# Mutating a nanobody against competence protein TfoX

The target was competence protein TfoX from Bacillota: MGTPKNVAEELIAGVADVRIRAMMGEWLVYFREKMVGTIEDGHLYVTIVPAAEELLPNAVRQSPHAGAKPRLRVENVSDKAFLYALFAAMWEELPANRRKTLR

The starting nanobody, numbered sequentially along its chain: QVQLQESGGGLVQAGGSLRLSCAASGRTSSILITGWFRQAPGKEREFVAAITSSGSYTNYADSVKGRFTISRDNAKNTVYLQMNSLKPEDTAVYYCAAIALGERPGRWQYWGQGTQVTVSS

The two are predicted to dock like this:
């Protein structure tokens, strides 16, 4: 259960403008201050938006844990340029970070 | 900025082939993904194919899988779409588009002006 920090860091290593934040043994993934997905049980899951469906047309739709909304599981995380492009394409279709809107 | 220019469109009979080219200029090293879209009269623009700058990832719409091949020539900053076994339903204006590294992330920020492909029966 969970994702060790070094596993999460290796997954996003080499992907610009990404940061991760711990959440109960798993990780939230932010690209340019918008949440694009999570790393759970060593797997990257991204929010289902049109850009993601275009770039991941065969991705498994899966809830990362019980009670979570379904997301797209990204199987090939070794292509870091692709991950950047995926997050960049998704960005305009994602809601703004709620922390910034509470100010 | 990045500029994209398509070429290679034209009239072809059903069952024939065409190769489209998308030449990039400007800050071409910032390009992460180049793709092809098409728009038939009265229809919405639709995704056709995409390739990463490394070439390690390609993707195709189901309607063109097995018939179209996307490739790249990094020395020429050019992406190609080889279209085989063309059908009248492939008739459209074909657009090249790119996702690039930059301050304003977003879906397909750069677009060419389009090239007409007409497939006659």
């Amino acid at each position: 259960m969970g994702t060790p920090k070094n596993v999460a860091e290796e997954l996003i290593a080499g992907v610009a403008d990404v940061r991760i934040r711990a959440m109960m043994g798993e990780w939230l993934v932010y690209f340019r201050e918008k949440m694009v997905g999570t790393i759970e049980d060593g797997h990257l899951y991204v929010t289902i938006v049109p850009a993601a469906e275009e770039l991941l047309p065969n991705a498994v739709r899966q809830s990362p844990h019980a009670g979570a909304k379904p997301r797209l599981r990204v199987e090939n995380v070794s292509d870091k340029a692709f991950l950047y492009a995926l997050f960049a394409a998704m960005w305009e279709e994602l809601p703004a970070n709620r922390r910034k809107t509470l100010r | 900025q990045v500029q994209l220019q398509e070429s290679g469109g034209g009239l072809v009979q059903a069952g024939g082939s065409l190769r489209l080219s998308c030449a990039a200029s400007g800050r071409t090293s910032s390009i992460l993904i180049t793709g092809w879209f098409r728009q038939a009269p009265g229809k919405e623009r639709e995704f056709v194919a995409a390739i990463t700058s490394s070439g390690s990832y390609t993707n195709y719409a189901d309607s063109v899988k097995g018939r179209f091949t996307i490739s790249r020539d990094n020395a020429k900053n050019t992406v190609y779409l080889q279209m085989n076994s063309l059908k009248p339903e492939d008739t459209a204006v074909y657009y090249c588009a790119a996702i690039a590294l930059g301050e304003r992330p977003g879906r397909w920020q750069y677009w060419g002006q389009g090239t007409q492909v007409t497939v006659s029966s």

All structures and binding effects described here were predicted by computation, and none was measured.

## Trial 1: G106L

G106L, in the binder's CDR3, was predicted to weaken binding. The starting design could not be placed reliably on the target, and exchanging a flexible glycine for a bulky leucine did not change that. With no trustworthy contacts to explain the decline, the starting design remained the baseline.

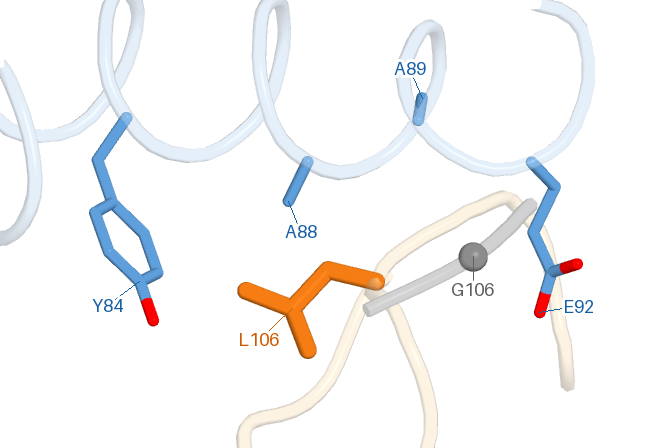
G106L near target Y84, A88, A89 and E92, with the old side chain gray, the new one orange and target residues blue. These views use one predicted model apiece and draw its polar contacts as dashes; only those that persist from model to model count as bonds in the text.

## Trial 2: Y57D

Y57D, in CDR2, was predicted to be deleterious and was dropped. It replaced a large aromatic ring with a short, negatively charged side chain. Neither version docked convincingly, so the loss could not be traced to any contact.

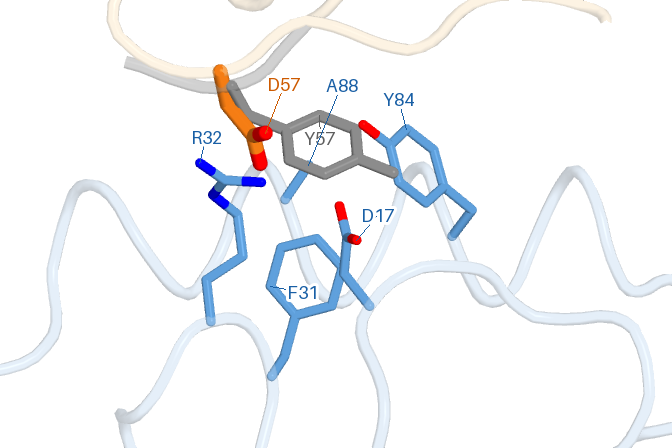
Y57D with target D17, F31, R32, Y84 and A88, the old binder superposed on the new pose.

## Trial 3: G106W

G106W was predicted to weaken binding. The binder's position on the target stayed uncertain. Both large replacements at this CDR3 site had now fared worse than glycine, which suggested a need for compactness or flexibility, and the baseline was unchanged.

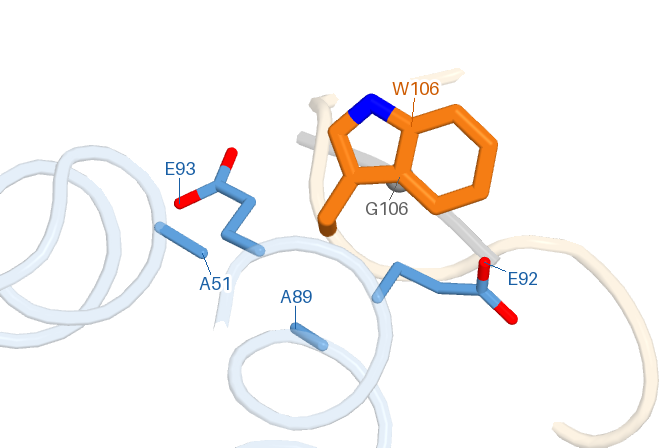
G106W with target A51, A89, E92 and E93, the old binder superposed on the new pose.

## Trial 4: G102Y

Replacing another CDR3 glycine, in G102Y, was predicted to be deleterious. Tyrosine offered a ring and a hydroxyl at the cost of backbone freedom, but no dependable binding mode emerged to show what either did. Glycine was kept.

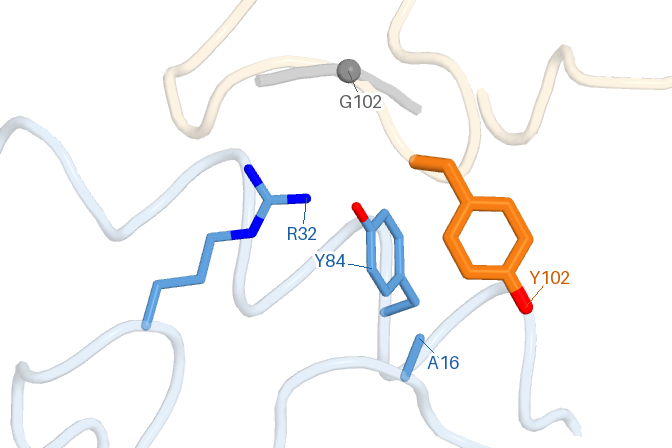
G102Y beside target A16, R32 and Y84.

## Trial 5: R107Q

R107Q was predicted to weaken binding and was set aside. It shortened a CDR3 side chain and removed its positive charge. Both complexes were too uncertain to show whether length or charge mattered.

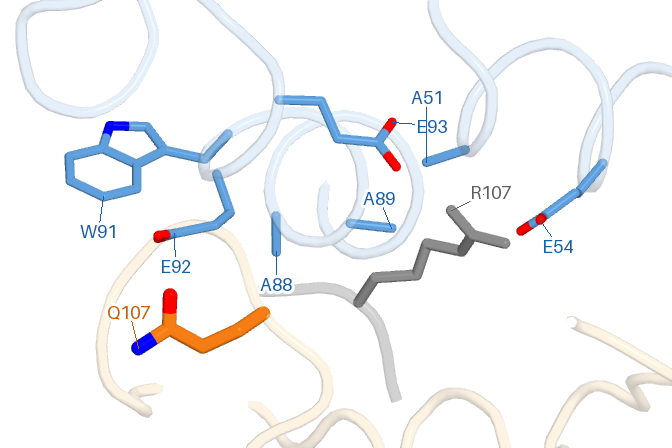
R107Q among target A51, E54, A88, A89, W91, E92 and E93.

## Trial 6: T52S

T52S, in CDR2, was predicted to strengthen binding greatly and became the baseline. The binder now had a well-defined place on the target, with S52 hydrogen-bonded to D79 in a target loop. A small hydroxyl suits such a partner, since it can donate a hydrogen bond to the carboxylate at close range.

Threonine also carries a hydroxyl, so the benefit probably came from removing its methyl group, which may have crowded the site or restricted the hydroxyl's orientation. Without a reliable earlier complex, that could not be confirmed.

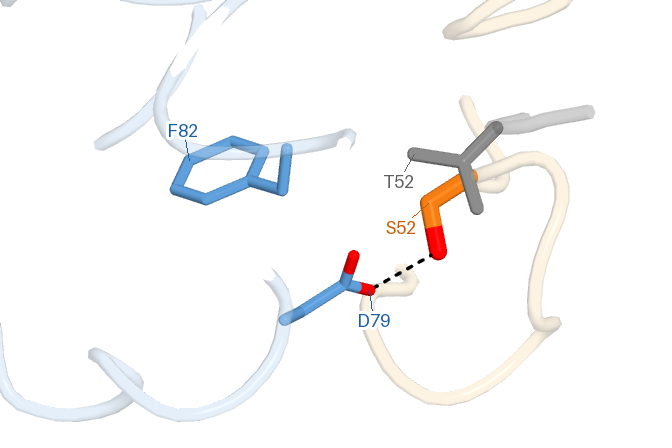
T52S next to target D79 and F82.

## Trial 7: R107H

R107H was predicted to be roughly neutral, and the baseline kept arginine. Binder R107 had rested against target A51 and A89 and formed salt bridges with target E54 and E93. Histidine preserved the alanine contacts and hydrogen-bonded to E54, but the salt bridges disappeared, as did a hydrogen bond from binder K65 to target N58.

The salt bridges therefore seemed dispensable when packing and a polar link remained. Exposed charge pairs often contribute less than they appear to, because water competes for both partners.

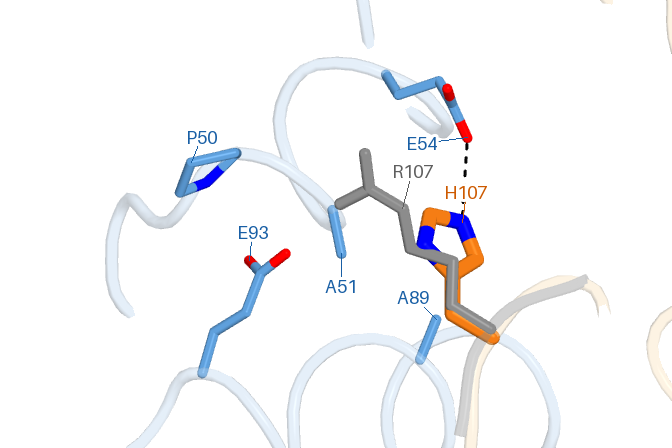
R107H with target P50, A51, E54, A89 and E93.

## Trial 8: Y57M

Y57M was predicted to be strongly deleterious and was not adopted. Binder Y57 had lain against target L55 and F82 while hydrogen-bonding to the L55 backbone. Methionine still touched F82, added contact with target N76 and D79, and made a backbone hydrogen bond to D79, but it gave up L55. Elsewhere, binder W108 gained contact with L55, and binder L32 lost target A81.

The new contacts evidently did not compensate. Tyrosine probably suited this spot because its rigid ring could cover hydrophobic side chains while its hydroxyl reached a backbone partner.

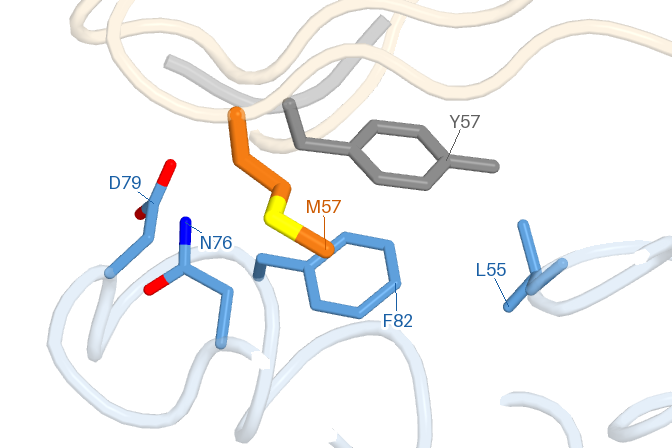
Y57M with target L55, N76, D79 and F82.

## Trial 9: G102K

Binding was predicted to weaken with G102K, so the baseline stood. The backbone of binder G102 had hydrogen-bonded to target R32, whereas lysine only grazed that residue. A positive charge near an arginine may have been unfavorable. Since uncharged tyrosine had also done poorly in the starting design, a broader explanation was that the loop needed glycine's flexibility to present its backbone.

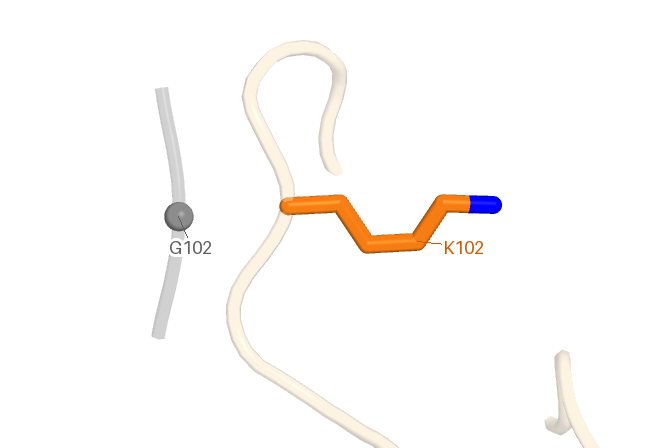
G102K, with no target residue near enough to be drawn.

## Trial 10: G106A

G106A was predicted to weaken binding severely and was discarded. Binder G106 had only brushed A88 and A89 on a target helix, yet adding a methyl group left the whole complex poorly defined. Together with the leucine and tryptophan results, this suggested that the site had no room for a side chain or required a backbone shape that favors glycine.

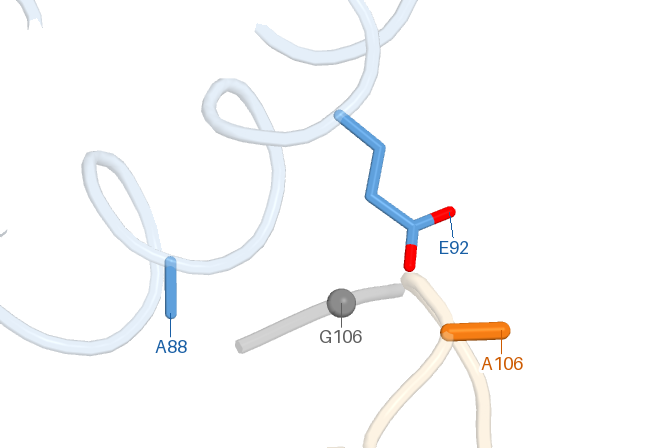
G106A with target A88 and E92, the variant superposed on the earlier design's pose.

## Trial 11: R104Y

R104Y, in CDR3, was predicted to be highly deleterious, and arginine stayed. Binder R104 had made no persistent contact with the target, but the tyrosine variant could no longer be docked with confidence. The contacts did not explain this, although an effect on loop shape or overall charge was possible.

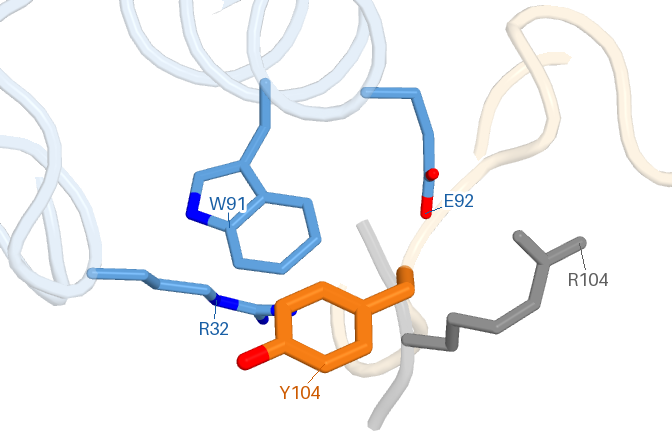
R104Y near target R32, W91 and E92.

## Trial 12: L32I

In CDR1, L32I was predicted to weaken binding sharply and was not kept. Binder L32 had sat against A81, Y84 and A85 on one face of a target helix, and with isoleucine the binding mode became uncertain. The two side chains are the same size and similarly hydrophobic, so shape was the likely cause. Isoleucine branches right beside the backbone, where extra bulk may not have fitted.

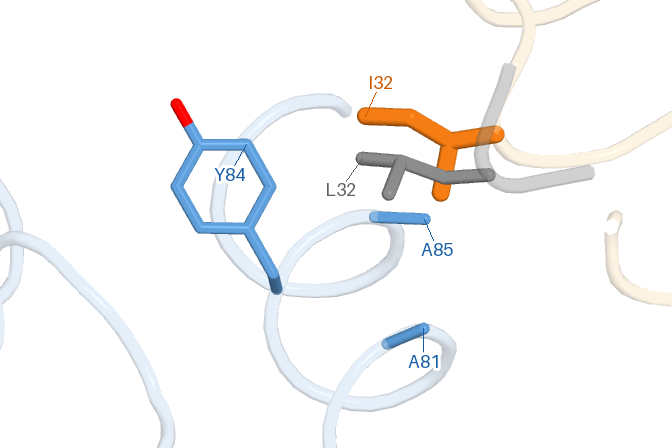
L32I facing target A81, Y84 and A85.

## Trial 13: Y57N

A large loss of binding was predicted for Y57N, leaving the baseline as it was. Tyrosine's contacts with target L55 and F82, including its hydrogen bond to the L55 backbone, gave way to an unreliable complex. Asparagine can form hydrogen bonds but is short and offers little hydrophobic surface. Like the aspartate and methionine results, this pointed to a need for tyrosine's combination of ring and polar tip.

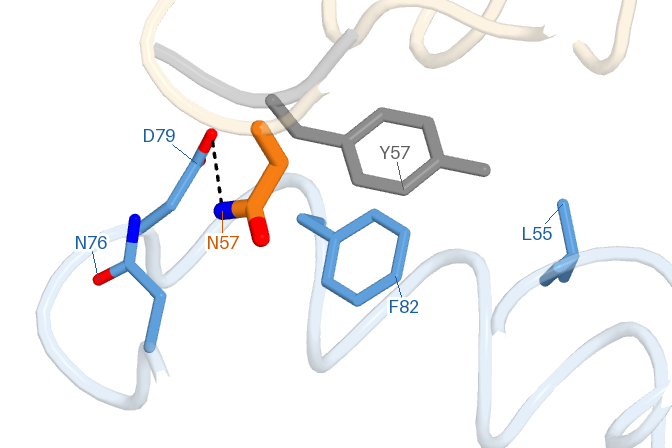
Y57N with target L55, N76, D79 and F82.

## Trial 14: S56R

S56R, in CDR2, was predicted to be strongly deleterious and was dropped. Binder S56 had hydrogen-bonded to target D79. Arginine could in principle pair with that aspartate, but the variant had no dependable placement on the target. Its long side chain was probably a poor fit where CDR2 approached D79 closely, despite the complementary charge.

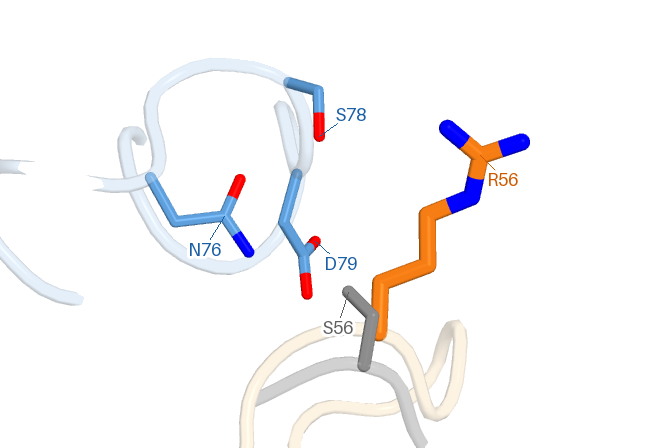
S56R beside target N76, S78 and D79.

## Trial 15: L32K

L32K was predicted to strengthen binding and was carried forward as the baseline. Lysine kept leucine's contacts with target A81 and Y84 but not with A85. Elsewhere, the backbones of binder Y57 and G102 gained hydrogen bonds to target D79 and Y84, respectively, while binder I33 lost contact with target F82.

No salt bridge appeared for the lysine. Its unbranched hydrocarbon stem could lie along the helix with the charged tip in water, perhaps letting the other loops settle more favorably. That reading also fitted the poor result with isoleucine.

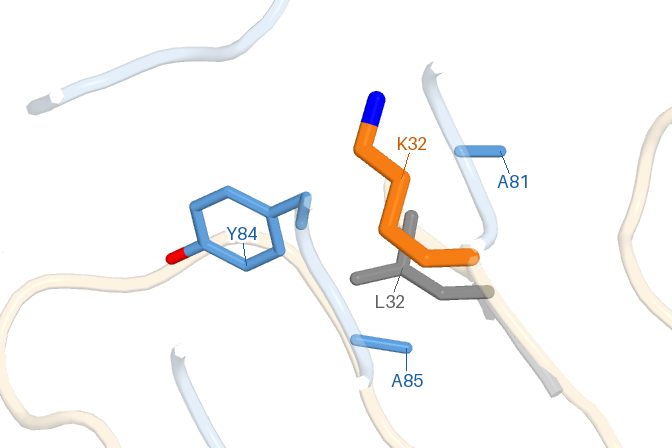
L32K facing target A81, Y84 and A85.

## Trial 16: I33L

The neighboring CDR1 mutation I33L was predicted to be beneficial, and it joined T52S and L32K in the baseline. Isoleucine had touched target A85, and leucine kept that contact while also reaching target L55. The hydrogen bond from the binder's G102 backbone to target Y84 was lost.

Moving the branch farther from the backbone apparently let the side chain span hydrophobic residues on two target helices. That packing seemed to be worth more than the lost hydrogen bond.

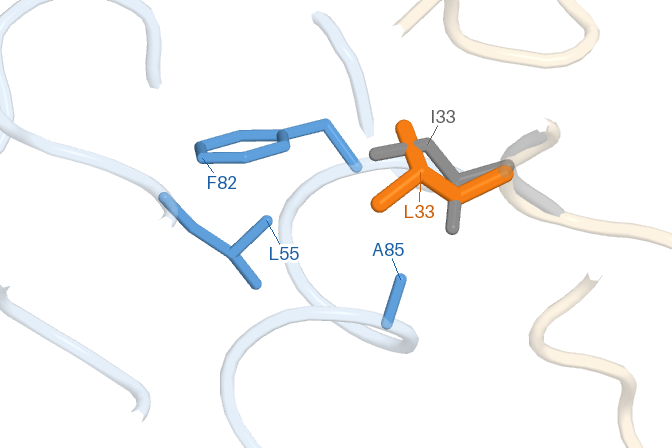
I33L with target L55, F82 and A85.

## Trial 17: K32W

K32W was predicted to weaken binding greatly, so lysine was retained. Binder K32 had lain against target A81 and Y84, but tryptophan left the complex without a reliable arrangement. Its broad, rigid rings were probably hard to accommodate there. Across all the residues tried, this position appeared to prefer flexibility and little bulk near the backbone over greater hydrophobicity.

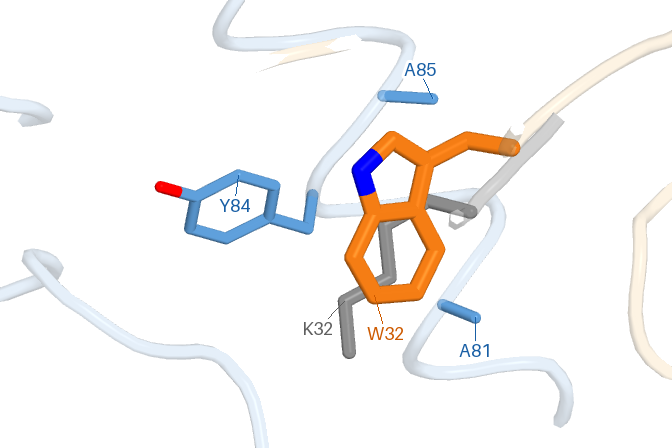
K32W facing target A81, Y84 and A85.

## Trial 18: W108I

W108I, in CDR3, was predicted to be severely deleterious and was not adopted. Binder W108 had hydrogen-bonded to target E54, which isoleucine's side chain cannot do, and the replacement made no lasting target contact. Binder L33 also lost target L55, binder P105 lost target F31, and the backbone hydrogen bond between binder G106 and target A88 disappeared. These scattered losses suggested that tryptophan both supplied a donor for E54 and supported the surrounding loops.

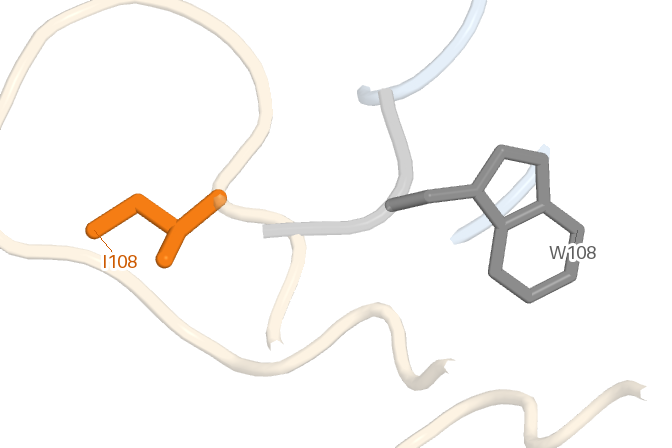
W108I with the old binder superposed on the new pose and no target residue near enough to be drawn.

## The best design and what the target wants

The best design was L32K/I33L/T52S, which had a confidently modelled interface and was predicted to bind far better than the start: QVQLQESGGGLVQAGGSLRLSCAASGRTSSIKLTGWFRQAPGKEREFVAAISSSGSYTNYADSVKGRFTISRDNAKNTVYLQMNSLKPEDTAVYYCAAIALGERPGRWQYWGQGTQVTVSS

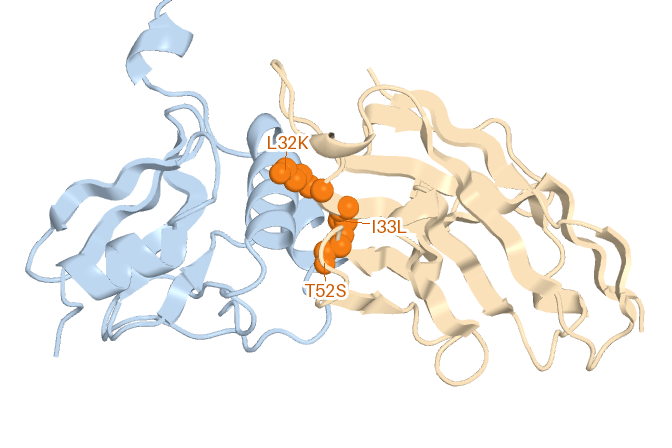
The whole final complex, with the target pale blue, the binder pale orange and the side chains that differ from the start as orange spheres.

Around target D79, the predictions favored small hydroxyl side chains, supplied by binder S52, S54 and S56. Binder Y57 covered target F82, hydrogen-bonded to the backbone of target L55 and bonded to D79 through its own backbone. Along the helices, they favored a slender lysine at binder position 32 against target A81 and Y84, and leucine at 33 between target L55 and A85. Binder N59, I99 and L101 added contacts but were never varied.

In CDR3, the predictions favored glycine at 102 and 106, whose backbones bonded to target R32 and A88. The binder's E103 backbone also engaged R32, while binder P105 nestled against target F31, R32, A88 and W91. Tryptophan was preferred at 108, opposite target E54. Position 107 accepted arginine or histidine against target A51 and A89, and arginine was preferred to tyrosine at 104 for reasons the contacts did not reveal.

The predictions argued against giving either CDR3 glycine a side chain, replacing binder Y57 or W108, and placing a long residue at 56. They also disfavored tryptophan at 32 and branching next to the backbone at 32, 33 or 52. Overall, they favored a close fit of shape and well-placed hydrogen bonds over added bulk.